The target is a bacterial ABM domain-containing protein, and the binder is an antibody Fv.

Target sequence: MIIVTGHAIARPDTEAKVEHLAVEHVLRSRAEPGCVSHEVSRDVLQPLRFVFVERWGDMATLQAHFRLEASRKFAHAIAGLCDASPQMAIYQADAIHTGG

Starting antibody: VH: EVQLLESGGGLVQPGGSLRLSCAASGFTFSDYAMSWVRQAPGKGLEWVSSISQSGGYTYYADSVKGRFTISRDNSKNTLYLQMNSLRAEDTAVYYCARWGVSDDGTYAGLDVWGQGTTVTVSS VL: QAVLTQPASLSASPGASASLTCTLRSGLRVTLFIIYWYQQKPGSPPQYLLRYLSDSDKQQGSGVPSRFSGSKDASANAGILLISGLQSEDEADYYCMIVQRAKSVFGGGTKLTVL

This is the structural model for those sequences.
């Protein structure tokens, strides 16, 4: 299982556009082969901070996602709408089931 | 020409096994995620299973999970479906299908289908 | 309750328009899903027609005439396939599909008759 975490901090004047692009990217990504889940949320303590959590079946499916032109266009557009560069981290992980 | 050709269907008794094959040609097979979709006689389409481009991740309908195994051999441009513990309700035409990539650089739907191979499970 | 519900049949005249609906069960919101559409003629495999998320995120299948288009009715919680300028060759079964948690789900299909 590949887990991706990331965030983007919108400016007050770009907040609505960042939300719109993020929602479209999430909904498009959820239909891709190998996407187990893809979610975006606001940080309640920092409402301009959009937090992404993604689960991909393997690294090859995540790499295929990164090669899509739509994904590259999203990344470029978001970077132009944020003062700080958006952040991303990629982890290889297995689920630990604790019974509850 | 982009083509998918299924084979391996036939008549089998309940509890039996079959292995379906899907030969791909006219495209770079390893670049595409693949699915199996079935259609019972006189019924609609039912998704069965999907597999990632590398074969590293697989997905199954609840009705077949634990009995069917999807796999691929990218060196042979071939998709497989191993069907074990077959039941009467598995009787259908089985299609292999490719997840397309559109000109706008995103995934299209299942854009190429084979002609299907018929599986009949009868006692 | 079925995940996707389609009317079993629909009839329309040549040259008219047909509006085929694909209704999501309660608990799912059509605005959150890409709706895929497929055509199947008797004795043939299905053919991909188009997918629709929004007017800014949609895609027509290769060689599919522009008289086929997708939309959504959010108040009805439904995806819509519109076929304008109906021709006799449009008589077929039509299926909608969504992807949910990496699994594909088809509707039951609508038989379109052109009379």
């Amino acid at each position: 299982m590949i887990i991706v975490t990331g965030h983007a901090i919108a400016r007050p004047d770009t907040e609505a556009k960042v939300e719109h692009l993020a929602v479209e990217h999430v909904l498009r990504s959820r239909a891709e082969p190998g996407c187990v889940s893809h979610e975006v949320s606001r940080d309640v303590l920092q409402p301009l901070r959009f937090v992404f959590v993604e689960r991909w079946g393997d690294m090859a499916t995540l790499q295929a996602h990164f090669r899509l032109e739509a994904s590259r266009k999203f990344a470029h557009a978001i970077a132009g709408l944020c003062d700080a560069s958006p952040q991303m981290a990629i982890y290889q992980a297995d689920a630990i089931h604790t019974g509850g | 020409e982009v083509q998918l050709l299924e084979s391996g269907g036939g008549l089998v008794q309940p509890g039996g096994s079959l292995r379906l094959s899907c030969a791909a040609s006219g495209f770079t097979f390893s670049d595409y995620a693949m699915s199996w979709v079935r259609q019972a006689p006189g019924k609609g389409l039912e998704w069965v299973s999907s597999i990632s481009q590398s074969g590293g991740y697989t997905y199954y309908a609840d009705s077949v999970k634990g009995r069917f195994t999807i796999s691929r051999d990218n060196s042979k441009n071939t998709l497989y479906l191993q069907m074990n513990s077959l039941r009467a309700e598995d009787t259908a035409v089985y299609y292999c299908a490719r997840w397309g990539v559109s000109d706008d650089g995103t995934y299209a739907g299942l854009d190429v289908w084979g002609q299907g191979t018929t599986v009949t499970v009868s006692s | 309750q079925a995940v996707l519900t389609q009317p079993a049949s629909l009839s329309a005249s040549p040259g008219a328009s047909a509006s085929l609906t694909c209704t999501l069960r309660s608990g799912l919101r059509v605005t959150l899903f890409i709706i895929y559409w497929y055509q199947q003629k008797p004795g043939s495999p299905p053919q991909y027609l188009l997918r629709y998320l929004s007017d800014s995120d949609k895609q027509q299948g290769s060689g599919v005439p522009s008289r086929f288009s997708g939309s959504k009715d959010a108040s009805a919680n439904a995806g819509i396939l519109l076929i304008s300028g109906l021709q006799s060759e449009d008589e077929a079964d039509y299926y909608c599909m969504i992807v949910q948690r990496a699994k594909s789900v088809f509707g039951g299909g609508t038989k379109l008759t052109v009379l």

The site runs from a target helix bearing Glu24, Leu27, Arg28 and Ala31, through a loop around Pro33, to Val36, and includes parts of the stretch from Gly57 to Ala70. Numbering is sequential along each chain. Every structure and effect on binding described here comes from computation rather than experiment.

## Heavy-chain 53 and light-chain 99

What is the outcome of asparagine in place of heavy-chain Gln53, with phenylalanine in place of light-chain Val99? A large reduction in predicted binding. In the starting design, Gln53 grazes target Thr61 and Ala64, while Val99 rests against target Ala31. A phenyl ring may be too bulky there, but the variant cannot be placed reliably, and neither mutation is tested alone.

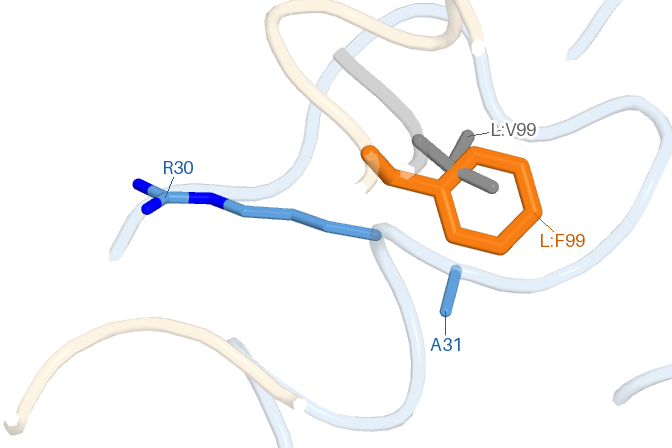
Phenylalanine in place of light-chain Val99 near target Arg30 and Ala31, with the old side chain gray, the new orange and target residues blue. The close-ups each come from a single predicted structure, whose polar contacts are dashed; the text counts only contacts that most of the models share.

## Heavy-chain 57 and light-chain 53

The verdict on alanine in place of heavy-chain Tyr57 and valine in place of light-chain Leu53? Detrimental, by prediction. Tyr57 lies against target Val36 and Gly57, and Leu53 against target Leu27. Shortening both probably sacrifices nonpolar contact, though there is no dependable structure to confirm it.

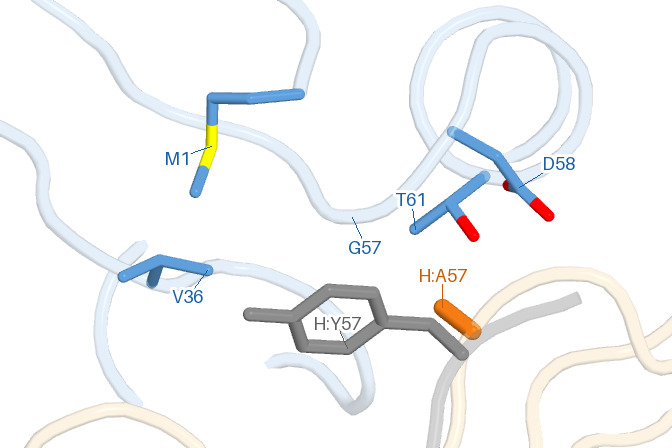
Alanine in place of heavy-chain Tyr57, with target Val36, Gly57 and Asp58.

## Heavy-chain 57 and light-chain 99

With arginine in place of heavy-chain Tyr57 and phenylalanine in place of light-chain Val99, does binding go down or up? It is predicted to go far down. The original residues cover target Val36, Gly57 and Ala31, and where their replacements settle is uncertain. Both variants with Phe99 fare badly, which casts suspicion on it. The starting design remains the running best.

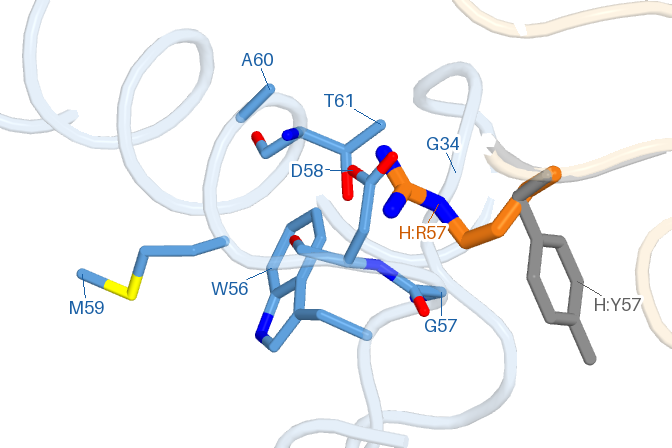
Arginine in place of heavy-chain Tyr57, overlaid on the earlier design's pose near target Gly57 and Asp58.

## Heavy-chain 33

How would tyrosine in place of heavy-chain Ala33 change the interaction? It is expected to strengthen it. Alanine reaches only target Pro33, whereas tyrosine also meets Gly34 and Thr61. Elsewhere, heavy-chain Thr106 comes against target Arg28. Aromatic rings sit well against proline and the exposed backbone of glycine, which may explain the gain. This variant becomes the running best.

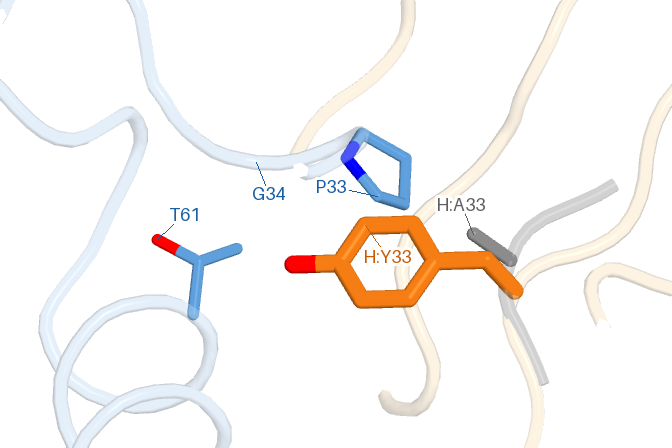
Tyrosine in place of heavy-chain Ala33, with target Pro33, Gly34 and Thr61.

## Heavy-chain 33 and 54

Is methionine in place of heavy-chain Tyr33, with lysine in place of heavy-chain Ser54, good news or bad? Bad news for predicted binding. Methionine keeps target Pro33 and Gly34 but loses Thr61. Ser54 skims target Asp58 and Ala60, and lysine merely brushes Asp58 despite their opposite charges. The antibody shifts, gaining contacts through its second heavy-chain loop while heavy-chain Tyr107 leaves target Glu32 and Leu68, apparently a poor trade.

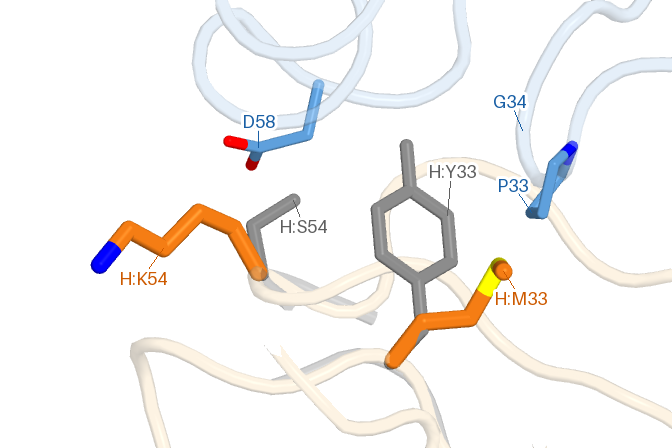
Methionine and lysine in place of heavy-chain Tyr33 and Ser54 near target Pro33, Gly34 and Asp58, with the old binder overlaid on the new pose.

## Heavy-chain 104 and 107

What verdict would you give serine in place of heavy-chain Asp104 and aspartate in place of heavy-chain Tyr107? Very unfavourable: computed binding drops steeply. Asp104 hardly meets target Glu69 and Ala70, but Tyr107 spreads across target Glu32, Pro33 and Leu68. No trustworthy arrangement emerges, although losing that ring and bringing negative charge near Glu32 seems the likelier cause.

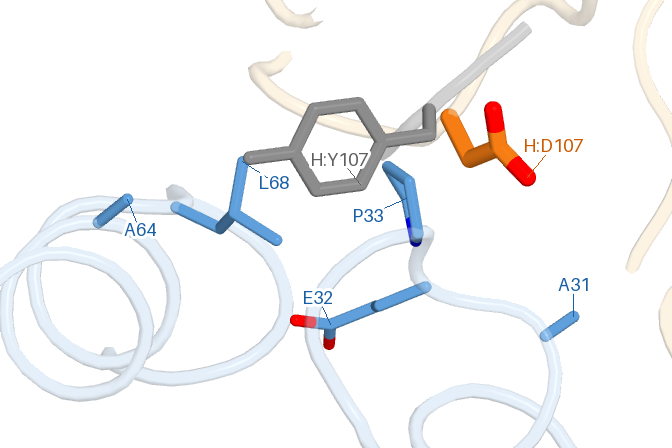
Aspartate in place of heavy-chain Tyr107, overlaid on the earlier design's pose near target Glu32, Pro33 and Leu68.

## Light-chain 36

What comes of aspartate in place of light-chain Tyr36? No meaningful shift in predicted binding. The tyrosine only grazes target Ala31, and aspartate makes no consistent contact, so there is presumably little to lose. The running best keeps its tyrosine.

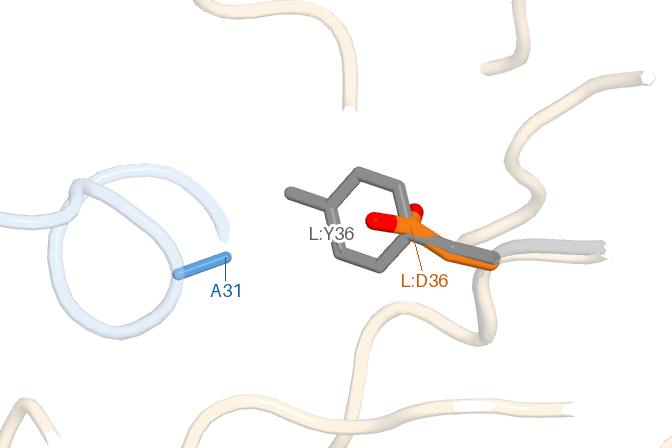
Aspartate in place of light-chain Tyr36, with target Ala31.

## Heavy-chain 33 and light-chain 34

Your verdict on phenylalanine in place of heavy-chain Tyr33 and valine in place of light-chain Ile34? Highly beneficial, as modelled. Phenylalanine holds target Pro33 and Gly34 while releasing Thr61, and valine, like isoleucine, touches target Ala31.

Heavy-chain Ser52 and Gln53 gain hydrogen bonds to target Asp58 and Thr61, respectively. Heavy-chain Val101 meets target Leu68, while heavy-chain Thr106 leaves target Arg28. Removing the hydroxyl may make room for those bonds, but the credit cannot be divided. Both mutations enter the running best.

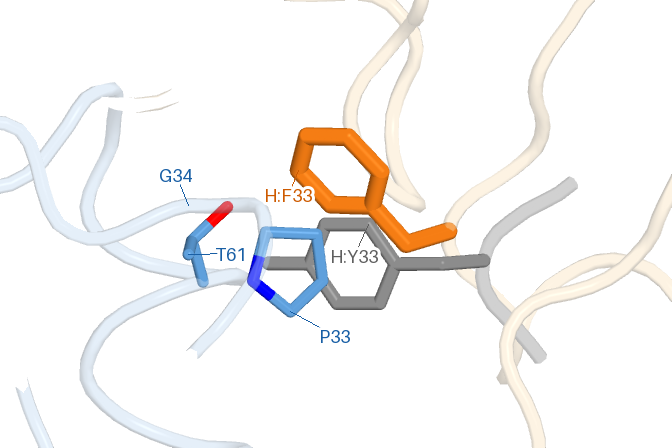
Phenylalanine in place of heavy-chain Tyr33, with target Pro33, Gly34 and Thr61.

## Heavy-chain 107 and light-chain 102

With proline in place of heavy-chain Tyr107 and asparagine in place of light-chain Ala102, which way does binding go? Sharply down, in the prediction. Proline retains target Leu68 but gives up Glu32 and Pro33. Asparagine, like alanine, touches target Val36 and hydrogen-bonds to the backbone of Cys35, though the bond is no longer backbone to backbone. The missing ring is again a plausible cause.

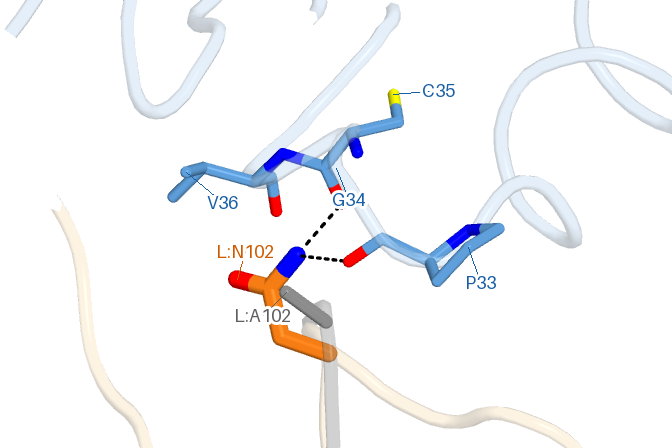
Asparagine in place of light-chain Ala102, with target Cys35 and Val36.

## Heavy-chain 54 and light-chain 101

How would glycine in place of both heavy-chain Ser54 and light-chain Arg101 alter predicted binding? It likely wouldn't. Position 101 only skims target Cys35 and Val36 either way. The hydrogen bonds from Ser54 to target Asp58 and heavy-chain Gln53 to target Thr61 disappear. New ones from heavy-chain Tyr57 and Tyr59 to target Asp58 and Gly34 may compensate. Neither mutation is kept.

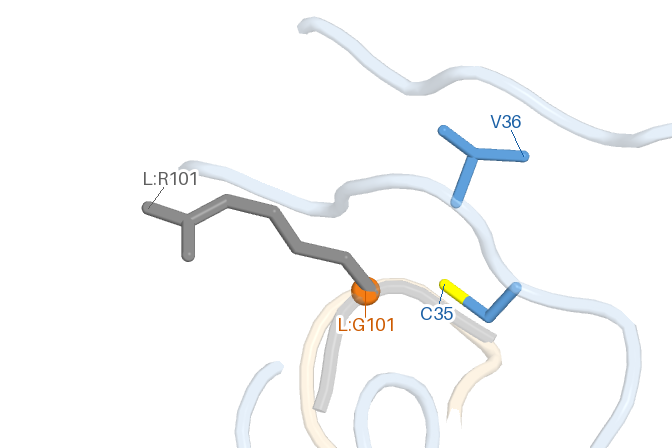
Glycine in place of light-chain Arg101, with target Cys35 and Val36.

## Heavy-chain 33 and 57

What is the result of serine in place of heavy-chain Phe33 and histidine in place of heavy-chain Tyr57? No appreciable change in computed binding. Serine touches target Pro33 but misses Gly34, which light-chain Ala102 now meets. Tyr57 leans on target Gly57 and Asp58, and histidine forms hydrogen bonds with both. These perhaps offset the lost phenyl ring and the lost bond from heavy-chain Gln53 to target Thr61. The running best stands.

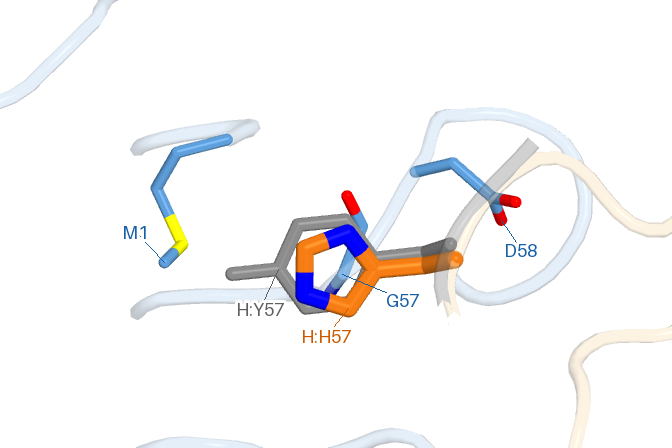
Histidine in place of heavy-chain Tyr57, with target Met1, Gly57 and Asp58.

## Light-chain 53

Would isoleucine in place of light-chain Leu53 be good news or bad? Bad news, since modelled binding falls. Both side chains rest on target Leu27, so the contacts do not explain the difference. Branching closer to the backbone may fit this helix surface less well.

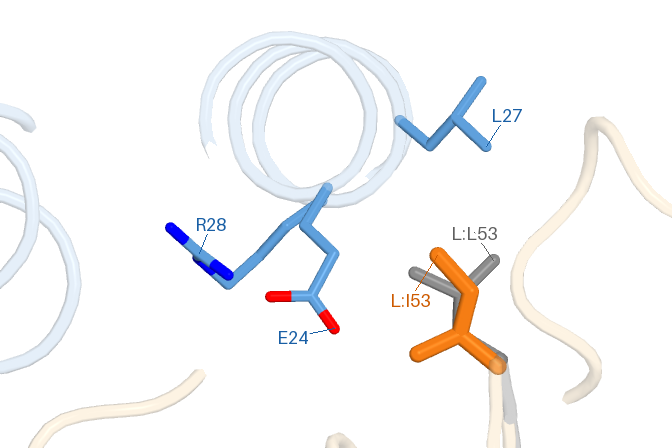
Isoleucine in place of light-chain Leu53, with target Glu24, Leu27 and Arg28.

## Heavy-chain 33 and 57 again

How would you judge aspartate in place of heavy-chain Phe33 and phenylalanine in place of heavy-chain Tyr57? Strongly unfavourable for predicted binding. The original rings cover target Pro33, Gly34, Gly57 and Asp58, and the variant's placement is unresolved. Burying a charge against proline could be costly, though the hydroxyl lost at position 57 may also matter.

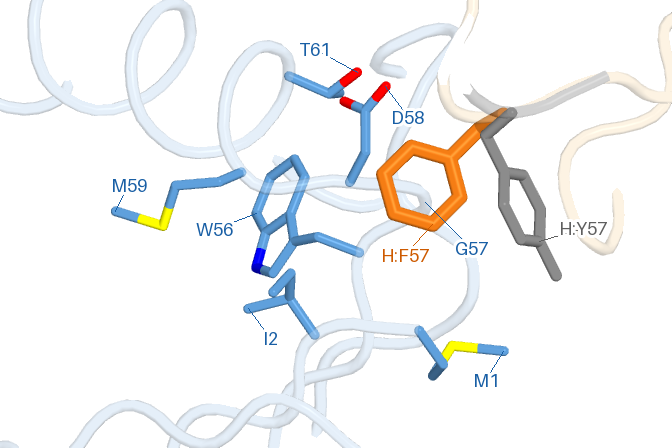
Phenylalanine in place of heavy-chain Tyr57, overlaid on the earlier design's pose near target Gly57 and Asp58.

## Heavy-chain 33 again

And the verdict on tryptophan in place of heavy-chain Phe33? Severely detrimental, by prediction. Tryptophan keeps target Pro33 and Gly34 and adds Thr61, while heavy-chain Tyr57 gains target Val36. Yet heavy-chain Gln53 and Ser54 lose their hydrogen bonds to target Thr61 and Asp58. The double-glycine variant tolerates those losses, so crowding by the larger ring may be the deeper problem.

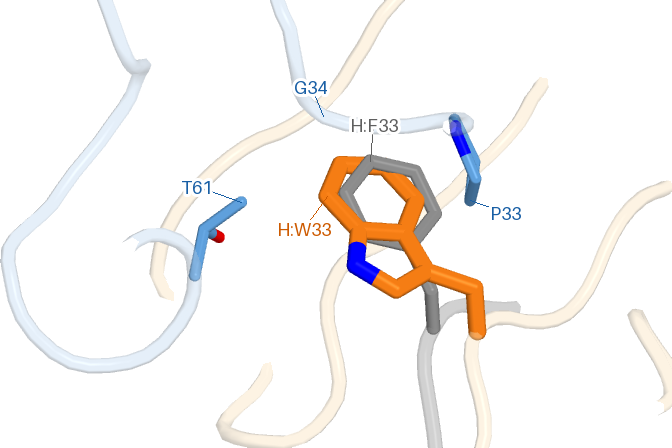
Tryptophan in place of heavy-chain Phe33, with target Pro33, Gly34 and Thr61.

## Heavy-chain 54 and 57

With aspartate in place of heavy-chain Ser54 and lysine in place of heavy-chain Tyr57, does binding fall or rise? It is predicted to rise. Position 54 trades its hydrogen bond to target Asp58 for contact with Ala60, and puts a like charge near Asp58. Lysine preserves tyrosine's contacts with target Gly57 and Asp58 and adds a backbone hydrogen bond to the latter.

Light-chain Ala102 gains target Gly34, while heavy-chain Gln53 loses its bond to target Thr61. Lysine's positive charge may ease the repulsion between the aspartates, but neither mutation is tested alone. Both join the running best.

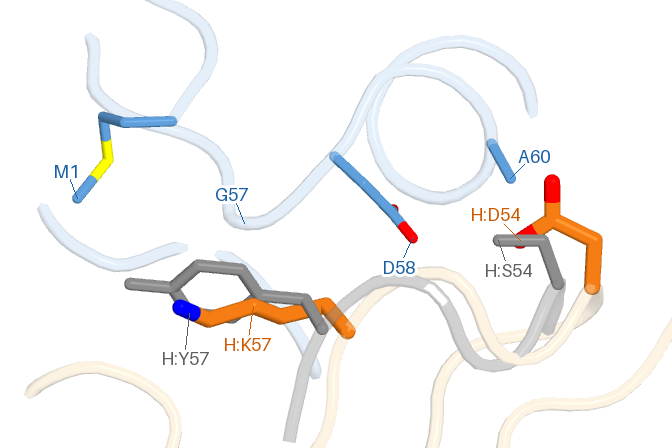
Aspartate and lysine in place of heavy-chain Ser54 and Tyr57, with target Gly57, Asp58 and Ala60.

## The best design overall

The best design carries heavy-chain Phe33, Asp54 and Lys57 with light-chain Val34. Its interface is confidently modelled, and its predicted binding is far better than the starting design's.

Its sequence: VH: EVQLLESGGGLVQPGGSLRLSCAASGFTFSDYFMSWVRQAPGKGLEWVSSISQDGGKTYYADSVKGRFTISRDNSKNTLYLQMNSLRAEDTAVYYCARWGVSDDGTYAGLDVWGQGTTVTVSS VL: QAVLTQPASLSASPGASASLTCTLRSGLRVTLFVIYWYQQKPGSPPQYLLRYLSDSDKQQGSGVPSRFSGSKDASANAGILLISGLQSEDEADYYCMIVQRAKSVFGGGTKLTVL

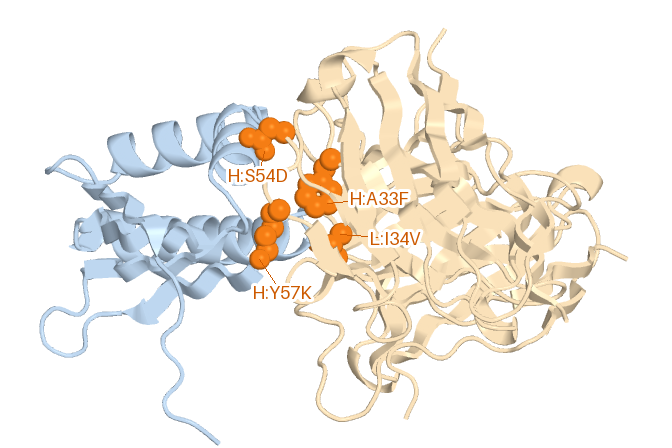
The whole final complex, with the target pale blue, the binder pale orange and side chains that differ from the start as orange spheres.

So what does this target want? Around target Pro33, the predictions favour aromatic cover from heavy-chain Phe33, Trp99 and Tyr107. Along the target helix, they favour aliphatic light-chain residues, with Leu32 and Leu53 on Leu27 and the compact Val34 and Val99 on Ala31.

Polar links complete the modelled interface. Heavy-chain Ser52 and Lys57 hydrogen-bond to target Asp58, with the lysine favoured together with heavy-chain Asp54. Light-chain Ser56 bonds to target Glu24, and light-chain Asp57 forms a salt bridge with target Arg28. Heavy-chain Gly105 and light-chain Ala102 pair their backbones with target Ala70 and Cys35.

The predictions argue directly against tryptophan at heavy-chain 33 and isoleucine at light-chain 53. On the less certain evidence of paired mutations, they also discourage aspartate at heavy-chain 33, phenylalanine at light-chain 99 and removing the ring of heavy-chain Tyr107.